# Fitting a helical minibinder to a thioredoxin domain

How do you grip a surface where greasy side chains, charges and exposed backbone lie side by side? Burying hydrocarbon generally helps, but every polar group taken out of water needs a new partner. That is the problem posed by this site on a thioredoxin domain-containing protein from Campylobacterota.

Target sequence: MISHHFKKTIFFALFLTLSSTSVINAEQFKIYTNYQEALKVAKKSDKKLMMMLHSPHCPWCQRMKKETISQKETQKFINKNYIFVSLNKYTDDYPKKFETNMIPTVFLINSKDEKEIYKMLGFQSVESFIDEVTLAQDL

Starting 81-residue minibinder: DEEEELLEHLIEQLLFLEKEIEEKEEEDEKDVIKITIHFQLIIERIQKLIPKLNNKKAQKKVEKIQKSITLKLIYIVWKLN

The two are predicted to dock like this:
Amino acid sequence: MISHHFKKTIFFALFLTLSSTSVINAEQFKIYTNYQEALKVAKKSDKKLMMMLHSPHCPWCQRMKKETISQKETQKFINKNYIFVSLNKYTDDYPKKFETNMIPTVFLINSKDEKEIYKMLGFQSVESFIDEVTLAQDL
Amino acid sequence: DEEEELLEHLIEQLLFLEKEIEEKEEEDEKDVIKITIHFQLIIERIQKLIPKLNNKKAQKKVEKIQKSITLKLIYIVWKLN
């Protein structure tokens, strides 16, 4: 005869396994402001680098920050595969090859070789941002 | 209004894309795919706004730029083959 205690132990073990695999806390979203620091973190965590170039006197950059980057849905999406760095186009240091005359611009960068995967031009809404990155990130 | 400003910004993105295509001397297959993604997404977003705004001047401008980019892409694809 199999005891009720043995059946309860198996059920409890299976329940704990499912619970421990489903306990996912939302990762805190960090906006890095130094390219080399963000790159180092991206390499260490096996993530890509997402770099936004902006300036203080850019209304579309301000809208992008307020309406898109600040939203929890966007931040959760970015955190899944990226380390996010936000740099002033004119005053912060970043590789010259990423210079651009359109801001905001968001680069998707392979952290291992620093090659551009994709360059997203201008302001994007939450939906547009997620859609465009999803289409482009595996190029 | 906000929709007119957004339309102007999207047109600026399209013009910027056209200029990048003109200035880049050599494109590979990945470059063509990236340009095509940019182009299609910008046009899709513009096409959602134009009917709401009834802006015939903007519509003609977009059509001109769209034709220009399309011809440039056809040429690039022809060169790759």

The binder's first helix lies against target loops, including Met102 and Phe123, and reaches Trp60. Its second helix meets the strand around Tyr118 and the helix bearing Glu132 and Leu135. Throughout, residues numbered 60 and above are the target's, and lower numbers are the binder's.

All structures and effects here, whether gains, losses or ties, are computational estimates rather than measurements. A script chooses each mutation and applies it to the reference, the best design so far. A variant is carried forward only if it is predicted to beat that reference.

## Arg45→Asp

Arg45, on the binder's second helix, hydrogen-bonds to the target's Gln124 and forms a salt bridge with Glu132. Next to the reference, the Asp variant is predicted to bind worse. Asp45 finds Ser128 but loses both original partners. It is probably too short to reach Gln124, and it brings negative charge toward an acidic helix.

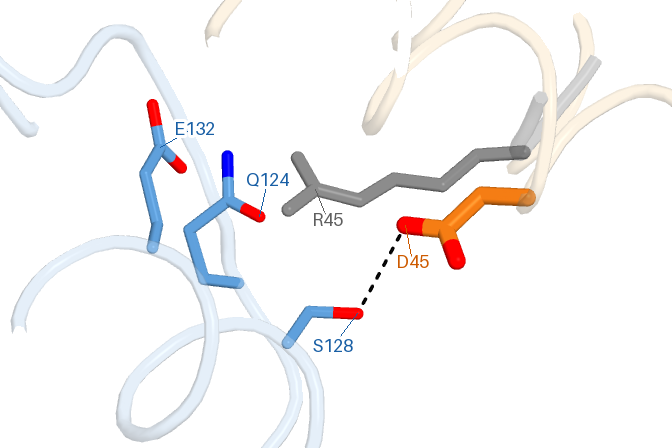
Arg45→Asp near Gln124, Ser128 and Glu132, with the old side chain gray, the new one orange and target residues blue. In every panel, a dashed line is a polar contact in that particular model; the text goes by what most predictions agree on, which may be fewer bonds.

## Arg45→Gln

Here a neutral amide replaces the same arginine, the partner of Gln124 and Glu132. The mutation may leave the binder about as potent as the reference, according to the model. Gln45 keeps a hydrogen bond to Gln124 and adds Ser128, suggesting that a long polar side chain can do without the salt bridge.

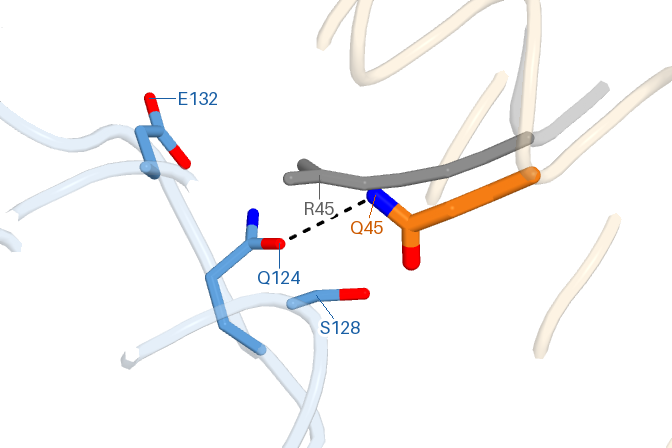
Arg45→Gln with the target's Gln124, Ser128 and Glu132.

## Lys30→Arg

Lys30, early in the second helix, hydrogen-bonds to the backbone of the target's last residue, Leu139. So, the Arg variant versus the reference: they are predicted to bind about the same. Arginine makes the same bond, and either long, positive side chain seems to serve.

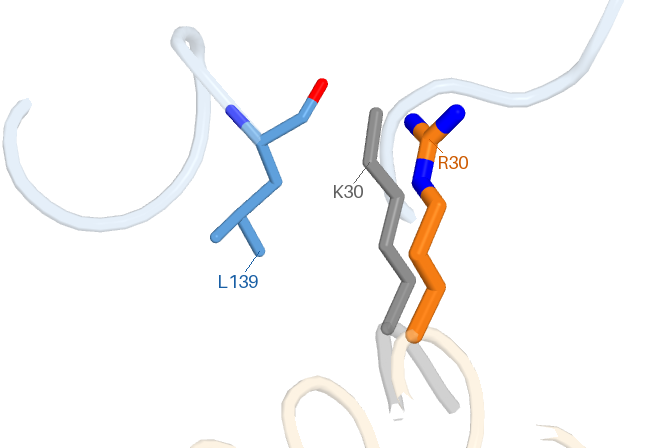
Lys30→Arg beside the target's Leu139.

## His9→Arg

His9, on the first helix, rests against the target's Trp60 and Phe123 and hydrogen-bonds to the Phe123 backbone. The computed outcome of arginine here is a large loss. The model can no longer place the binder reliably, so there are no new contacts to read. A long, charged chain may be a poor substitute for a compact ring among aromatics.

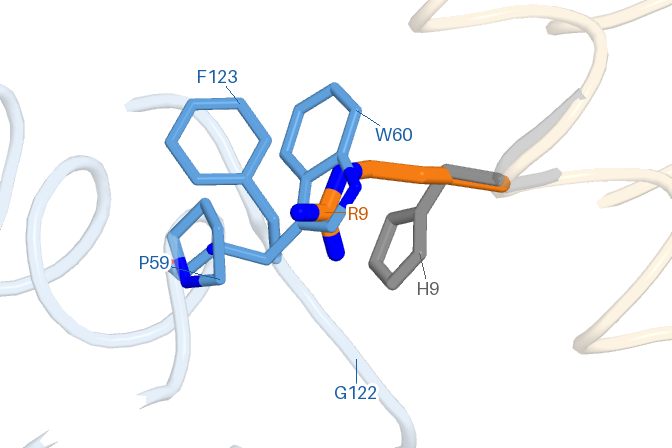
His9→Arg, laid onto the earlier design's pose, with the target's Pro59, Trp60, Gly122 and Phe123.

## Glu12→Asn

Glu12, on the first helix, only grazes the target's Met102. Compared with the reference, the Asn variant is expected to bind worse. Asn12 is just as marginal, so the contacts don't explain the drop. One possibility is that asparagine, a poor helix former, unsettles the binder itself.

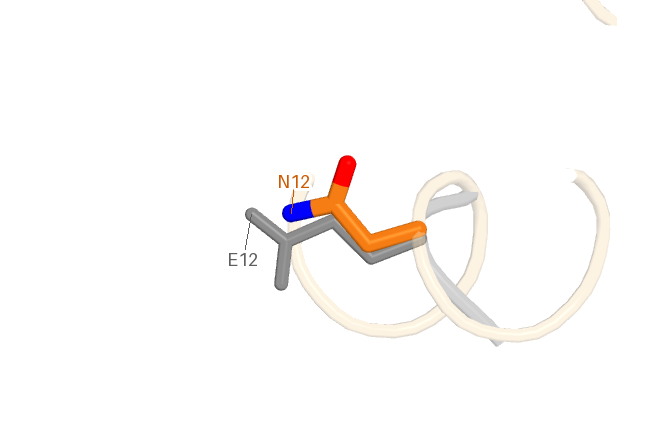
Glu12→Asn, with no target residue close enough to draw.

## Lys30→Phe

An aromatic ring replaces the lysine that bonds to the Leu139 backbone. This mutation is predicted to make the binder less potent. Phe30 has no lasting contact with the target, and the binder's Ile37 and His38 lose interactions with Tyr118. That wider shift, or leaving a greasy ring exposed, may account for the loss.

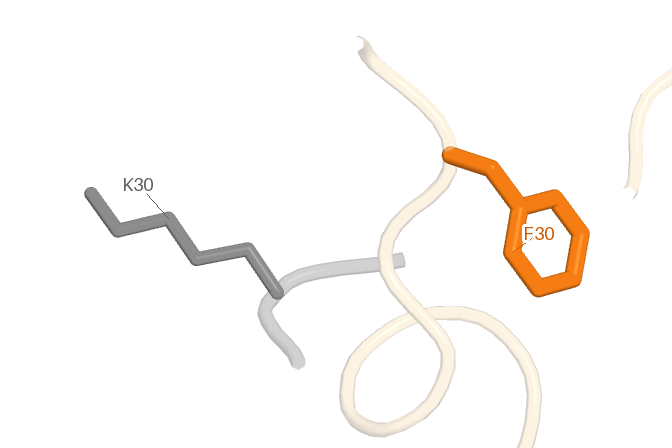
Lys30→Phe, with the old binder laid onto the new pose and no target residue close enough to draw.

## Lys34→Leu

From the second helix, Lys34 lies along the target's Tyr118 and hydrogen-bonds to the backbone of Glu116 and Ile117. Against the reference, the Leu variant binds more weakly in the model. Leucine touches Tyr118 and Leu139 but makes neither hydrogen bond. Lysine probably suits this spot because it offers both a greasy stem and a polar tip.

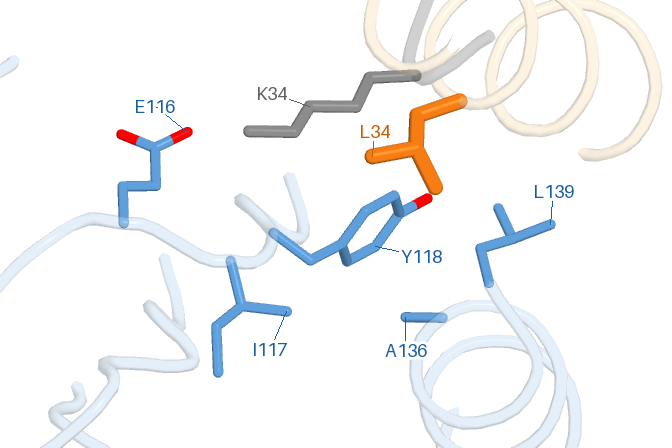
Lys34→Leu among the target's Glu116, Ile117, Tyr118, Ala136 and Leu139.

## Ile33→Pro

Ile33, on the second helix, leans against the target's Leu139. The predicted result of proline here is essentially no change. Pro33 only brushes Leu139, and the binder's Lys30 loses its bond to that residue, so this edge of the interface seems to contribute little. Proline usually disrupts helices, but may be tolerated this near the start of one.

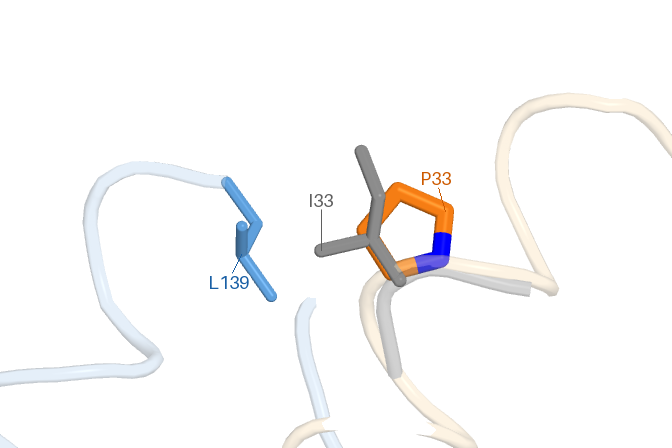
Ile33→Pro beside the target's Leu139.

## Gln13→His

Gln13, on the first helix, nestles against the target's Met102, Leu121 and Gly122. Next to the reference, the His variant is predicted to bind far worse. No dependable docking arrangement emerges. Perhaps a rigid ring cannot fit where the slimmer, flexible glutamine approaches the target's backbone.

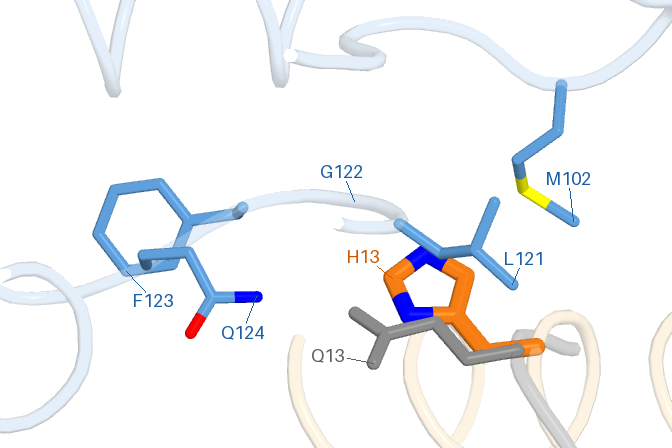
Gln13→His with the target's Met102, Leu121, Gly122, Phe123 and Gln124.

## Phe16→Trp

One helical turn along, Phe16 covers the target's Asn101, Met102 and Leu121. By the model's estimate, tryptophan renders the binder less potent. It keeps Asn101 and Met102 but loses Leu121, suggesting that shape matters more here than extra surface.

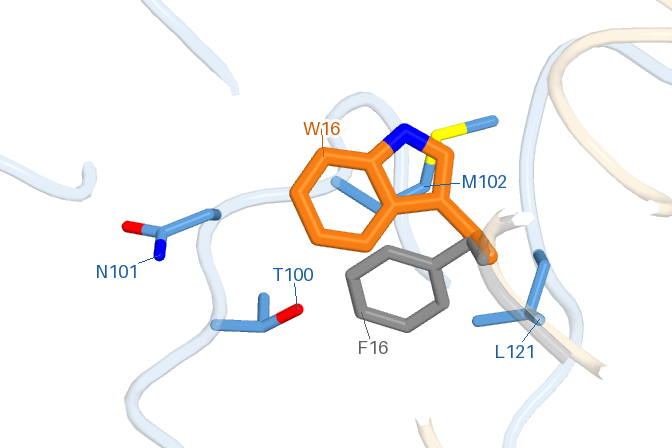
Phe16→Trp with the target's Thr100, Asn101, Met102 and Leu121.

## Ile37→Thr

Ile37, on the second helix, sits against the target's Tyr118. So, the Thr variant versus the reference: the variant is predicted to bind more weakly. Thr37 touches Leu135 instead, and the binder's Lys30, Lys34 and His38 lose hydrogen bonds. A smaller, more polar residue probably fills this hydrophobic patch less well.

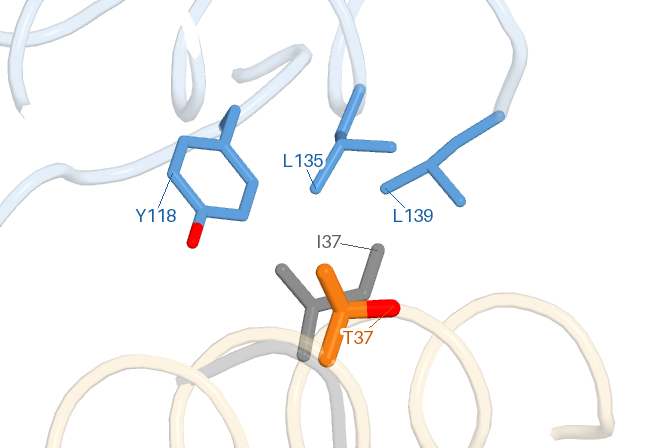
Ile37→Thr among the target's Tyr118, Leu135 and Leu139.

## Phe16→Leu

A smaller hydrophobic side chain replaces the ring spanning Asn101, Met102 and Leu121. The modelled effect on target engagement is a large loss. Like tryptophan, leucine keeps the first two partners and misses Leu121, while the binder's His38 loses contacts with Tyr118 and Lys119. Phenylalanine appears to have the shape needed to bridge loop and strand.

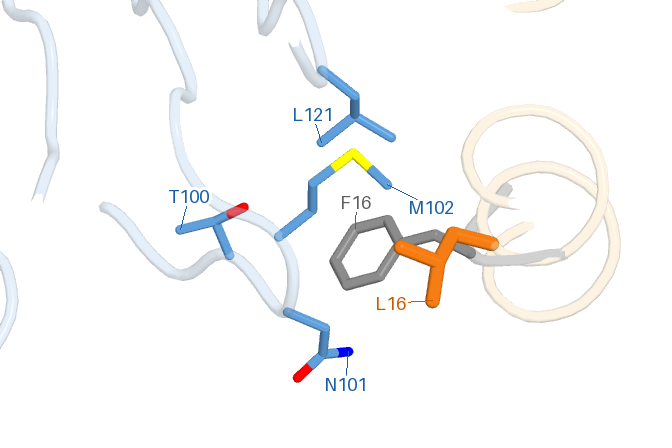
Phe16→Leu with the target's Thr100, Asn101, Met102 and Leu121.

## His9→Ile

Isoleucine replaces the histidine that touches Trp60 and Phe123 and bonds to the latter's backbone. The variant is expected to bind far worse than the reference. As with arginine, the binder's placement becomes uncertain. Greasiness alone seems insufficient, since isoleucine has neither a flat ring nor a hydrogen-bonding group.

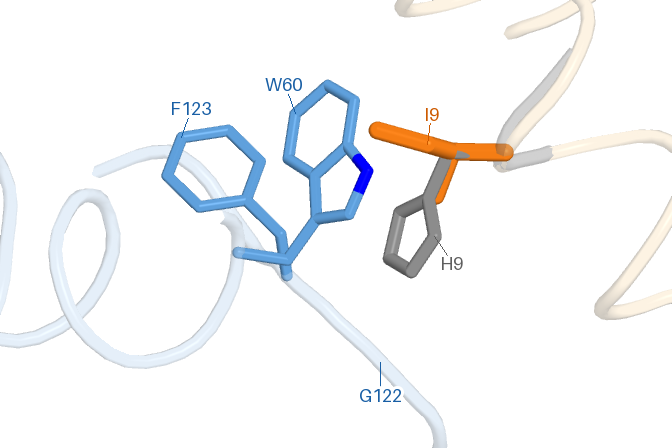
His9→Ile, laid onto the earlier design's pose, with the target's Trp60, Gly122 and Phe123.

## Arg45→Ser

A small hydroxyl side chain replaces the arginine that reaches Gln124 and Glu132. The prediction is a less potent binder. Ser45 makes only glancing contact with Ser128. Reach is the likely common thread: arginine and glutamine get to Gln124, whereas aspartate and serine fall short.

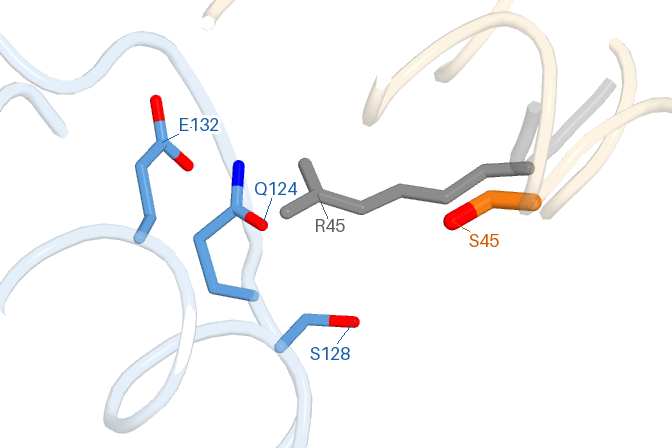
Arg45→Ser with the target's Gln124, Ser128 and Glu132.

## His9→Glu

This mutation puts an acid in place of the histidine lodged against Trp60 and Phe123. Set against the reference, the variant binds much more weakly in the model. Glu9 still touches Trp60 and bonds to the Phe123 backbone, but no longer stacks against Phe123. The hydrogen bond alone is apparently not enough, and histidine's ring, absent from every substitute, probably matters too.

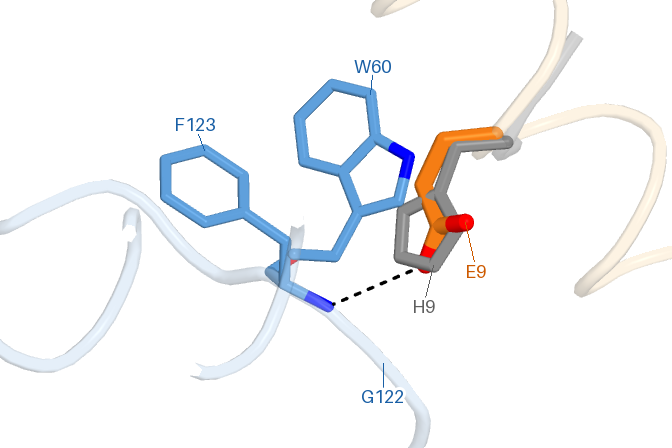
His9→Glu with the target's Trp60, Gly122 and Phe123.

## Leu41→Phe

Leu41, on the second helix, lies against Glu132 and Leu135 of the target helix. The predicted outcome of phenylalanine here is an improvement, and this variant becomes the reference. Phe41 keeps both partners and extends to Asp131, probably covering more of the helix face. The binder's His38 also rearranges, giving up its bond to the Lys119 backbone and touching Met120, so the ring's own contacts may not be the whole explanation.

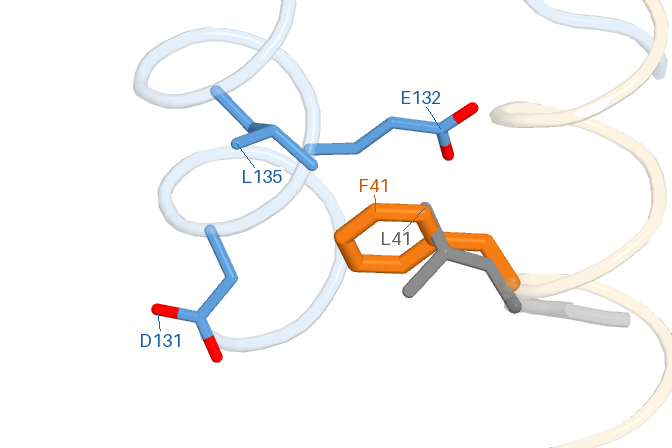
Leu41→Phe against the target's Asp131, Glu132 and Leu135.

## His38→Gln

With Phe41 in place, His38 on the second helix touches the target's Met120 and Leu121 and hydrogen-bonds to Glu132 and the Leu121 backbone. Its own backbone bonds to Tyr118. Next to this reference, the Gln variant is predicted to bind better, so it takes over, carrying both mutations.

Gln38 keeps the bond to Tyr118, lies against Tyr118 and Leu121, and bonds to the Lys119 backbone, giving up histidine's other interactions. The binder's Lys34 gains a salt bridge to Glu116, and Ile37 reaches Leu135. A flexible amide may match the strand's edge better than a ring, letting its neighbors settle in.

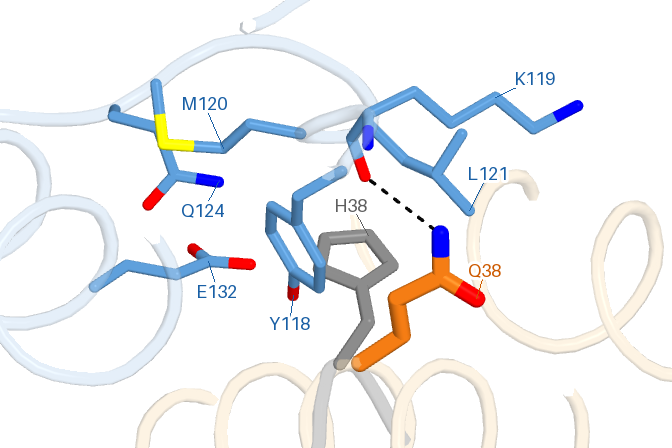
His38→Gln among the target's Tyr118, Lys119, Met120, Leu121, Gln124 and Glu132.

## Gln38→Leu

Leucine replaces the glutamine that lies against Tyr118 and Leu121 and bonds to the Lys119 backbone. The mutation is expected to lower potency, so Gln38 stays. Leu38 preserves the packing but cannot make the Lys119 bond, and the Lys34 salt bridge disappears too. This points to the amide as a useful partner for the target's backbone.

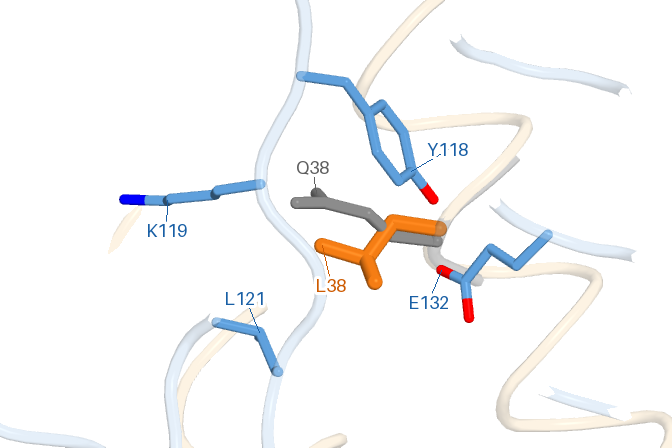
Gln38→Leu with the target's Tyr118, Lys119, Leu121 and Glu132.

## Glu12→Met

Glu12 still sits at the fringe, just skimming the target's Met102. So, the Met variant versus the reference: predicted binding is about the same, and Glu12 stays. Methionine gains no real contact. Like glutamate and unlike asparagine, it favors helices, which fits a mainly structural role for this position.

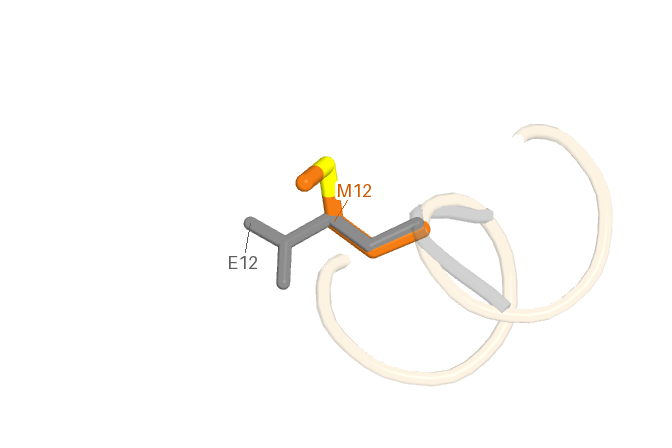
Glu12→Met, with no target residue close enough to draw.

## The resulting design

The best design overall combines Leu41→Phe and His38→Gln. It is predicted to bind far better than the starting sequence, with a confidently modelled interface.

Final sequence: DEEEELLEHLIEQLLFLEKEIEEKEEEDEKDVIKITIQFQFIIERIQKLIPKLNNKKAQKKVEKIQKSITLKLIYIVWKLN

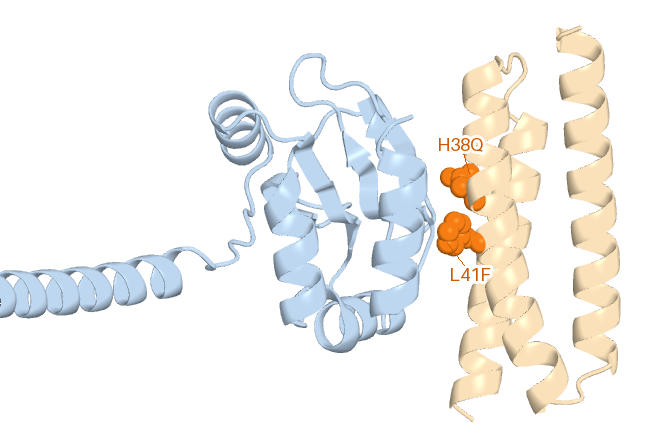
The whole final complex, with the target pale blue, the binder pale orange and the side chains that differ from the start as orange spheres.

## What this target wants

On the binder's first helix, the predictions favor close matches in shape: histidine at 9 against Trp60 and Phe123, glutamine at 13 beside Gly122, and phenylalanine at 16 spanning Met102 and Leu121. Every substitution tried at these positions lowers predicted binding, most of them sharply.

On the second helix, they favor hydrophobic cover alternating with polar groups that meet the target's backbone. Isoleucine at 37 and phenylalanine at 41 cover the patch around Tyr118 and Leu135, while lysine at 34 and glutamine at 38 hydrogen-bond along the stretch from Glu116 to Lys119. Position 45 does best with a long polar side chain that reaches Gln124.

Positions 12, 30 and 33 are more forgiving, though the predictions disfavor asparagine at 12 and phenylalanine at 30. They also argue against shrinking 37 or 45, and against trading the backbone-bonding side chains at 34 and 38 for plain hydrocarbon.